# Nanobody substitutions against a DUF7668 domain-containing protein

The target is a DUF7668 domain-containing protein: MRFPKRDMSIEHPIPEVWKKPLEQVVIAMSNDDFELSNCVLNARLQSDDIAQLNRSNVLGYGCSLEPLSEEVWETSRYQWMGEYWEVIVDLCTKEEGVSDLALSCRIFSVENDFRYEIGLVYVP

The starting nanobody binder, numbered sequentially along its chain: QVQLVETGGGLVQPGGSLRLSCTASGFIPVRAYDNWVRQAPGKGLEWLSRIRIGGGVIKYADSVKGRFTISRDNAKNTLYLQMNSLQPDDTAVYFCARHVFSLLLGFLTIESWGQGTQVTVSS

Predicted starting complex, target first:
């Protein structure tokens, strides 16, 4: 699927249009840029404390965060929530490959693009 | 709702081995963990191990690390626990449990449990 659906009834696999932005967010975090200072346009943290929380959560997990592999797209999902898409992206580590860590994200439609609000890295 | 059925429990001598099986009915979920949990007589539930369905993440409690091995056969929708070097304090009812995650549920999960299988380690 190239574009997201506004379907409140079920979860869907991540559409192609979101994959590169989400990959670049994770690349930034894998290089210790939890502030997303050098990251994709239209990507912002949900709140000022997200960077510190996510850095702490990755350290507490005890891993080296890696760029996304193709396997994560088999299990990552989104769902339309009425005004935005709730998204969960499975994350990779050097130690485990696809790990128990996931990235939460809210995605909003804006004119001819999307706005990505990056939430917590956590174990679901 | 999935149904989970454990088999393979029984009486074994100290130092022995058993393999537990947990067969699940229905489809294999995309976002889920299968778990082994035990309850010794008069005690609470003790989590032992989990395996991620759809990805190879496996975790163990320290109490069983090195002695127990969790695995799945996806074709049979069956979860296994290989238990080696069993000791009397491993005596318990062993349960399999499945936790399924959904974005509609937010932080909640759908949790399913088997009825349990007795393992008794005694000379």
């Amino acid at each position: 699927m190239r574009f997201p659906k506004r379907d409140m009834s079920i979860e869907h696999p991540i559409p192609e249009v979101w994959k590169k932005p989400l990959e670049q967010v994770v690349i930034a975090m894998s290089n210790d840029d939890f502030e997303l200072s050098n990251c994709v346009l239209n990507a912002r943290l949900q709140s000022d404390d997200i960077a510190q929380l996510n850095r702490s959560n990755v350290l507490g997990y005890g891993c080296s965060l890696e760029p996304l592999s193709e396997e994560v797209w088999e299990t990552s999902r989104y769902q339309w929530m009425g005004e935005y898409w709730e998204v969960i992206v499975d994350l990779c580590t050097k130690e485990e490959g696809v790990s128990d860590l996931a990235l939460s994200c809210r995605i909003f439609s804006v004119e001819n693009d999307f706005r990505y609000e990056i939430g917590l890295v956590y174990v679901p | 709702q999935v149904q989970l059925v454990e088999t393979g429990g029984g009486l074994v001598q100290p130092g022995g081995s058993l393999r537990l099986s947990c067969t699940a009915s229905g489809f294999i979920p995309v976002r889920a963990y299968d778990n082994w949990v035990r309850q010794a007589p008069g005690k609470g539930l003790e989590w032992l191990s989990r395996i991620r369905i759809g990805g190879g993440v496996i975790k163990y409690a320290d109490s069983v690390k090195g002695r127990f091995t969790i695995s799945r056969d996806n074709a049979k929708n069956t979860l296994y626990l290989q238990m080696n070097s069993l000791q009397p304090d491993d005596t318990a009812v062993y349960f399999c449990a499945r936790h399924v995650f959904s974005l509609l549920l937010g932080f909640l999960t759908i949790e399913s449990w088997g009825q349990g299988t007795q393992v008794t380690v005694s000379s």

Every structure and outcome here comes from computation, not from a laboratory measurement.

## Mutant 1

Do the binder substitutions R52Q and L103I improve on the affinity of the starting design, the first baseline?

No, predicted affinity holds about steady, and the baseline stays. Gln52 loses arginine's salt bridge to target Asp90 and its hydrogen bond to the Ser99 backbone. Ile103 keeps leucine's contacts and adds target Glu86, so the two effects may offset each other.

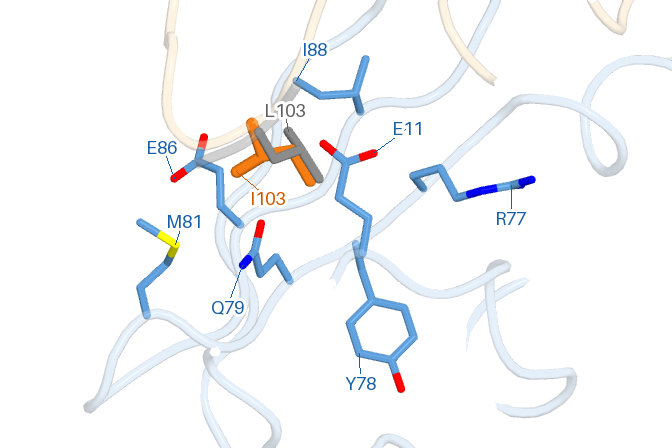
L103I, with the old side chain in gray, the new in orange, and target residues including Glu11, Glu86 and Ile88 in blue. Here and below, any dashes link polar atoms that lie close in one sampled model; the description keeps to bonds found in a majority of the models.

## Mutant 2

Is F101K with L103N affinity-enhancing, affinity-reducing or neutral?

It is predicted to be sharply affinity-reducing. In the baseline, Phe101 rests on target Pro124, and Leu103 lies against target Glu11, Arg77, Tyr78, Gln79 and Ile88. The mutant cannot be placed reliably. Losing hydrophobic packing is a likely cause, though neither substitution is tested alone.

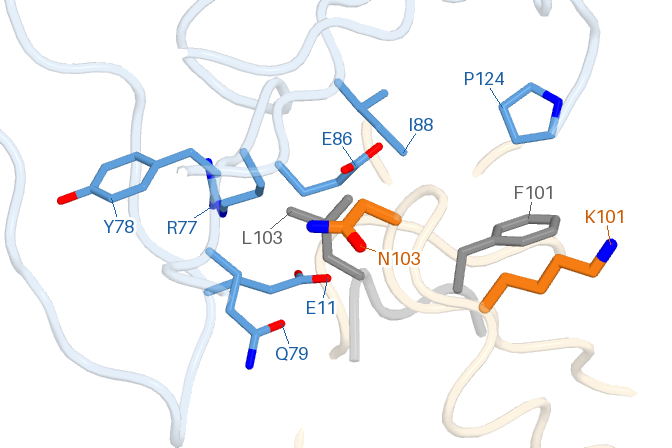
F101K and L103N near target Glu11, Tyr78, Ile88 and Pro124.

## Mutant 3

Does combining R50Q and R52A help or hurt?

It hurts predicted binding badly. Binder Arg50 and Arg52 form salt bridges with target Asp100 and Asp90, respectively, and without them no dependable binding arrangement emerges. This acidic surface seems to need positive partners.

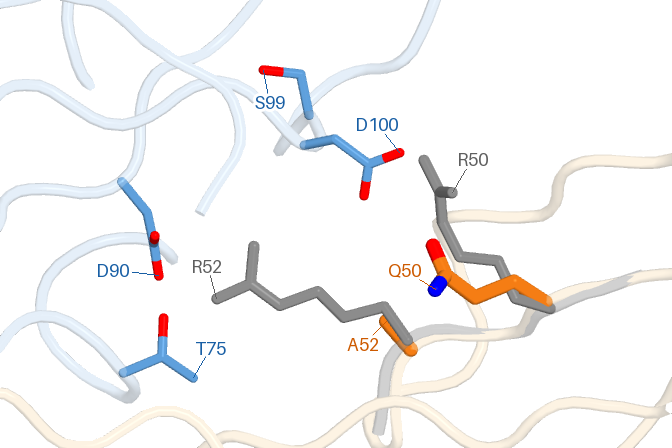
R50Q and R52A laid onto the baseline pose, with target Asp90, Ser99 and Asp100.

## Mutant 4

Does G54A strengthen or weaken the complex?

It strengthens the modelled complex and becomes the baseline. Like glycine, this CDR2 alanine only grazes target Thr75, while binder Phe101 gains packing on target Ile88. The methyl group may steady the loop, but the local contacts do not explain the gain.

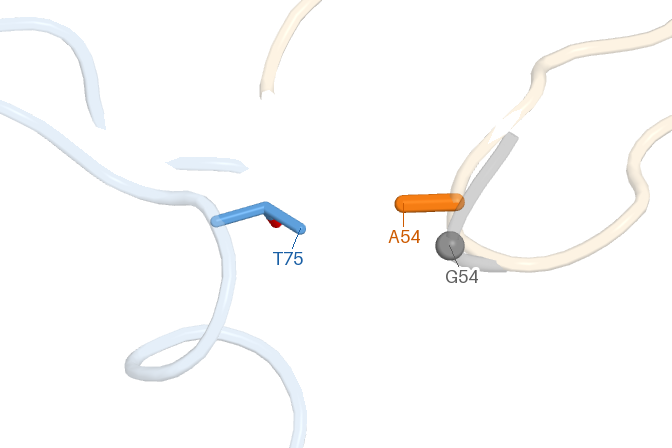
G54A beside target Thr75.

## Mutant 5

Does F107R leave binding intact?

Yes, and predicted binding improves greatly, so Arg107 joins Ala54 in the baseline. Phe107, in CDR3, lies against target Glu86, whereas arginine finds no lasting partner. Binder Leu104 and Leu108 gain packing on target Met81 and Pro124, while binder Tyr33 and Ser102 lose hydrogen bonds to target Asp100 and Glu11. The benefit appears indirect, perhaps through loop shape or overall charge.

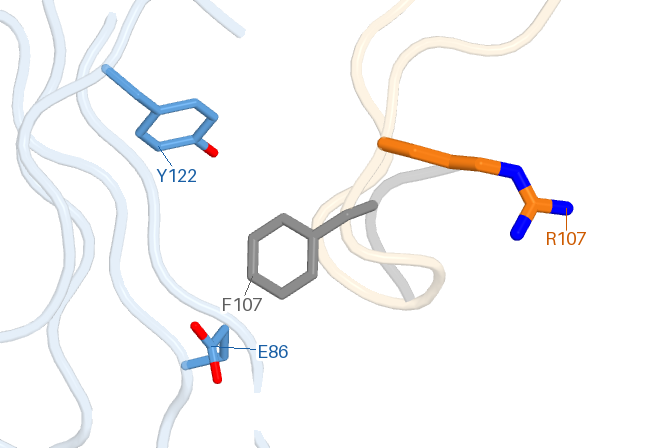
F107R with target Glu86 and Tyr122.

## Mutant 6

Does R31A improve affinity?

No, predicted affinity drops steeply. Arg31, in CDR1, forms a salt bridge with target Asp90, hydrogen-bonds to the Thr75 backbone and leans on Ile88. Alanine offers neither the charge nor the reach, which probably explains why the mutant has no convincing placement.

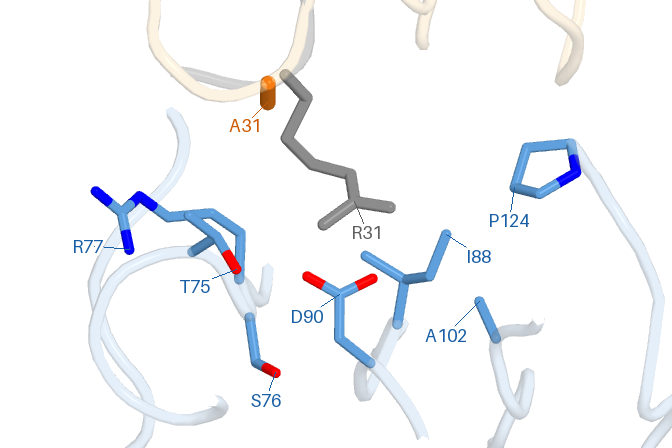
R31A laid onto the baseline pose, with target Thr75, Ile88 and Asp90.

## Mutant 7

Would you class L104S as affinity-enhancing, affinity-reducing or neutral?

It is neutral in the prediction, and Leu104 stays. Serine touches target Met81 as leucine does, suggesting that this CDR3 position does not need a large hydrophobic side chain.

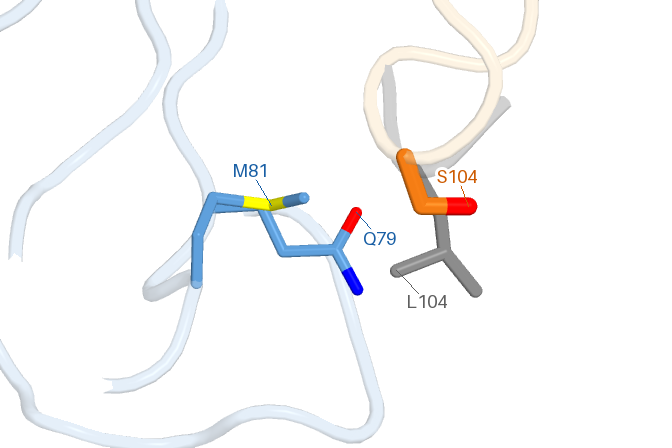
L104S near target Gln79 and Met81.

## Mutant 8

Does R31Y together with S102A help or hurt?

The pair hurts computed binding severely. Tyr31 lies against target Arg77, Ile88 and Pro124 and hydrogen-bonds to Asp90, but the salt bridge is gone. Binder residue 102 only brushes target Glu11 either way. Given R31A, lost charge is the likelier cause, although S102A may contribute.

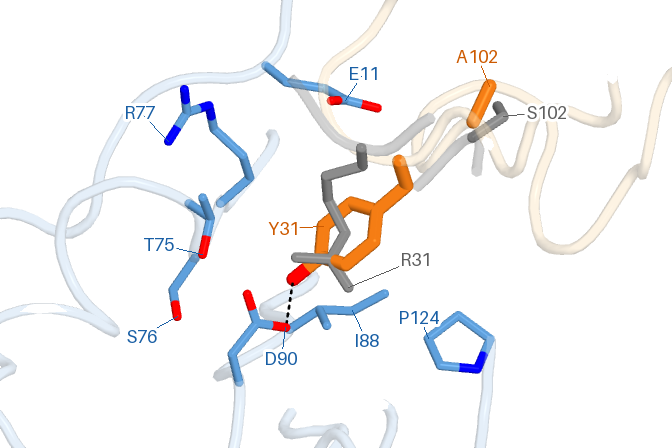
R31Y and S102A with target Glu11, Arg77, Ile88 and Asp90.

## Mutant 9

Do G55T and S102T strengthen or weaken the complex?

They strengthen it in the prediction, and both enter the baseline. Thr55 in CDR2 gains a faint contact with target Val98, and Thr102 in CDR3 still only skims target Glu11. Binder Lys59 gains a hydrogen bond to target Tyr61 and packing on Asp100, while contacts from binder Arg31 to target Thr75 and from binder Leu104 to target Met81 fade. Neither threonine can be credited separately.

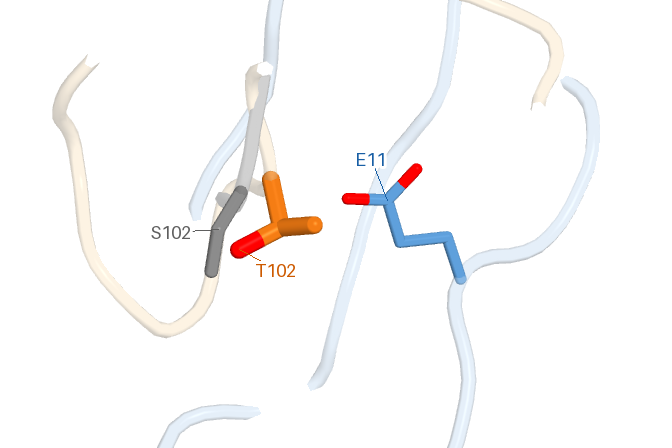
S102T beside target Glu11.

## Mutant 10

Does the reversal R107F leave binding intact?

No, it impairs predicted binding. Phenylalanine settles against target Tyr122, where arginine has no stable contact, and binder Lys59 loses its packing on target Asp100. As in mutant 5, arginine is preferred despite touching less, so direct contact cannot be the whole explanation.

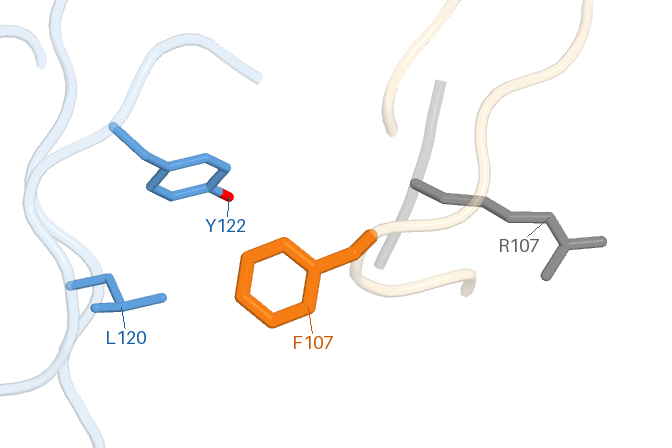
R107F near target Leu120 and Tyr122.

## Mutant 11

Does F101Y raise affinity for the target?

No, computed affinity is about level, and Phe101 stays. Tyrosine preserves the ring's packing on target Ile88 and Pro124 and adds a hydrogen bond to Tyr122. That bond may merely replace one the hydroxyl would make with water.

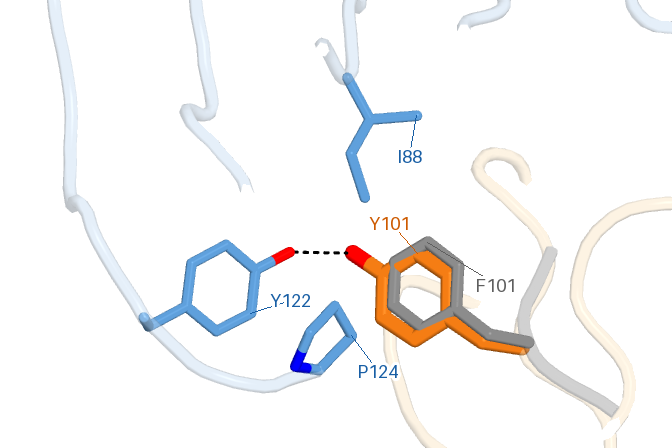
F101Y with target Ile88, Tyr122 and Pro124.

## Mutant 12

Is R52Q with A54H affinity-enhancing, affinity-reducing or neutral?

It is expected to reduce affinity. Gln52 gives up the salt bridge to target Asp90, while His54, like alanine, hardly reaches target Thr75. Since R52Q is tolerated alongside L103I in mutant 1, the drop could reflect the histidine, the lost charge in this setting, or both.

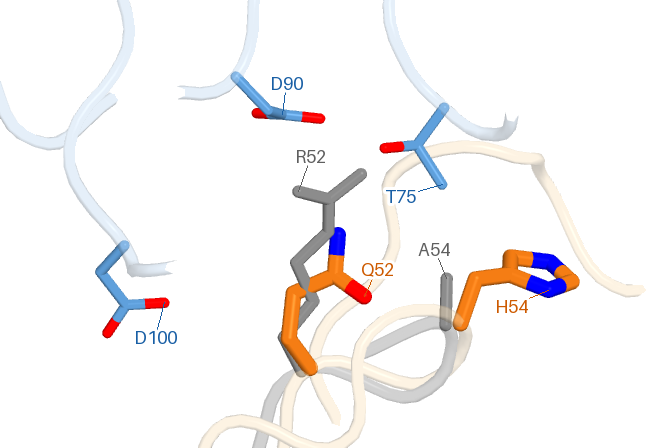
R52Q and A54H near target Thr75, Asp90 and Asp100.

## Mutant 13

Does H99T help or hurt?

It does neither to predicted binding, and the baseline stands. Neither side chain at this CDR3 position makes a persistent contact with the target, which fits the lack of effect.

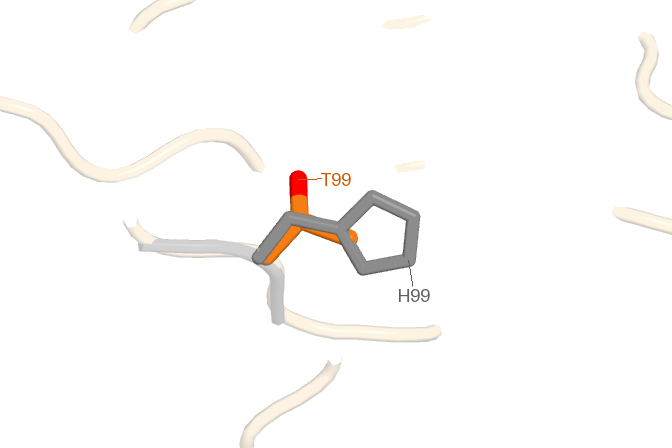
H99T, with no target residue near enough to draw.

## Mutant 14

Does L104R strengthen or weaken the complex?

It does neither in the model and is not kept. Leucine lightly touches target Gln79 and Met81, whereas arginine rests on Met81 and hydrogen-bonds to the backbones of target Met8 and Trp80. The cost of ordering a long side chain may cancel those gains.

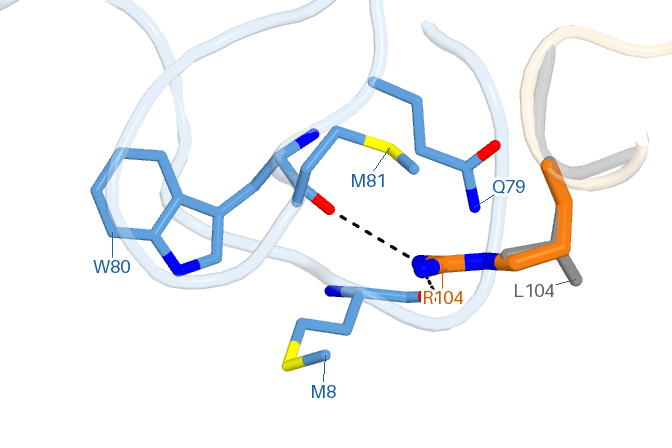
L104R among target Met8, Gln79, Trp80 and Met81.

## Mutant 15

Does V57T leave binding intact?

Yes, predicted binding is essentially untouched, and Val57 stays. Similar in shape to valine, threonine keeps this CDR2 position against target Ser99 and Asp100. Its added hydrogen bond to the target Val98 backbone brings no clear benefit.

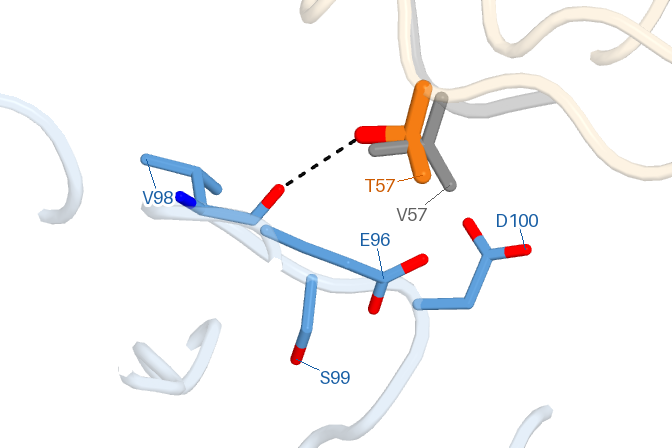
V57T near target Val98, Ser99 and Asp100.

## Mutant 16

Does R50L improve affinity?

No, predicted affinity drops. Leucine cannot form arginine's salt bridge with target Asp100, and binder Val57 and Lys59 also lose their packing on that target loop. Arg50 appears to help hold CDR2 against it.

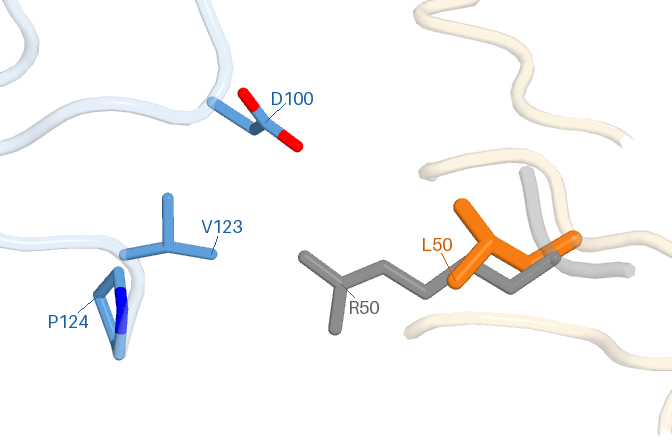
R50L with target Asp100, Val123 and Pro124.

## Mutant 17

Should L103T be classed as affinity-enhancing, affinity-reducing or neutral?

It is strongly affinity-reducing in the prediction. Thr103 keeps the backbone hydrogen bond to target Glu11 and adds bonds to Glu11 and Gln79, but loses leucine's packing on target Glu11, Arg77 and Gln79. With isoleucine tolerated in mutant 1 and asparagine part of a damaging pair in mutant 2, hydrophobic bulk seems to matter more here than polar bonds.

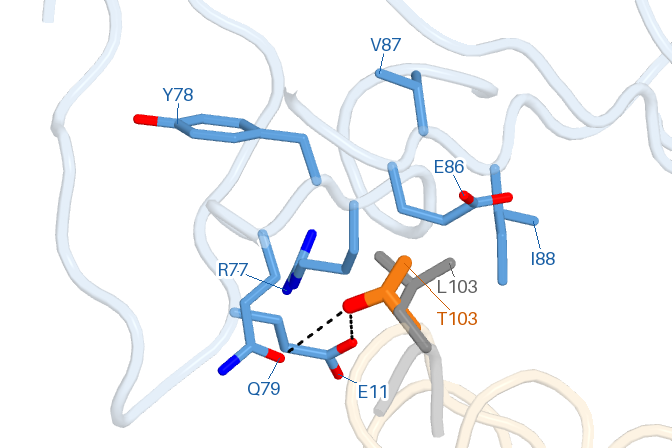
L103T among target Glu11, Arg77, Tyr78, Gln79 and Ile88.

## Mutant 18

Does V57R help or hurt?

It does neither to computed binding, so the baseline stays. Arg57 keeps valine's packing and adds a salt bridge to target Glu96, plus hydrogen bonds to the Glu96 and Val98 backbones. However, binder Lys59 shifts its salt bridge from target Glu96 to Asp100 and loses its bond to Tyr61, suggesting an exchange of partners with no net gain.

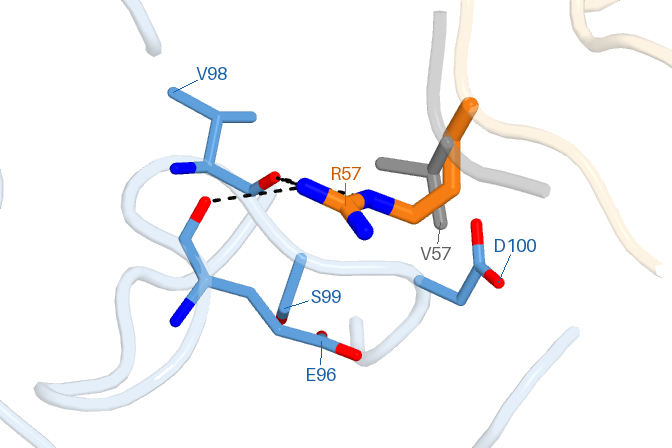
V57R near target Glu96, Val98, Ser99 and Asp100.

## What this target wants from a binder

The best design is mutant 9, which carries G54A, G55T, S102T and F107R and is predicted to bind far better than the start: QVQLVETGGGLVQPGGSLRLSCTASGFIPVRAYDNWVRQAPGKGLEWLSRIRIATGVIKYADSVKGRFTISRDNAKNTLYLQMNSLQPDDTAVYFCARHVFTLLLGRLTIESWGQGTQVTVSS

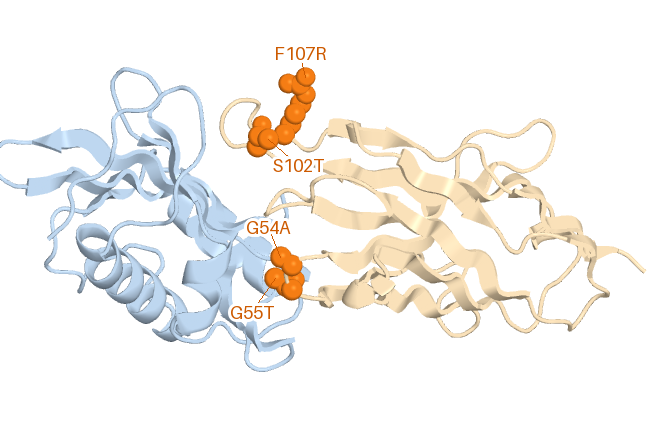
The final complex, with the target in pale blue, the binder in pale orange and side chains that differ from the start as orange spheres.

The predictions favor positive side chains facing the target's acidic residues: binder Arg31 and Arg52 at target Asp90, binder Arg50 at target Asp100, and binder Lys59 at target Glu96. Single substitutions support Arg31 and Arg50, the evidence for Arg52 is mixed, and Lys59 is untested.

They also favor a bulky aliphatic residue at binder position 103, against the target strands bearing Arg77 to Gln79 and Ile88. An aromatic ring at binder 101 covers target Ile88 and Pro124, while binder Val30 and Val57 add packing. Away from the main contacts, the binder does better with alanine than glycine at 54, with threonines at 55 and 102 together, and with arginine than phenylalanine at 107.

The changes to avoid are removing the binder's charge at 31 or 50 and placing a small polar residue at 103. Extra hydrogen bonds from binder positions 57, 101 and 104 are tolerated but bring no predicted gain.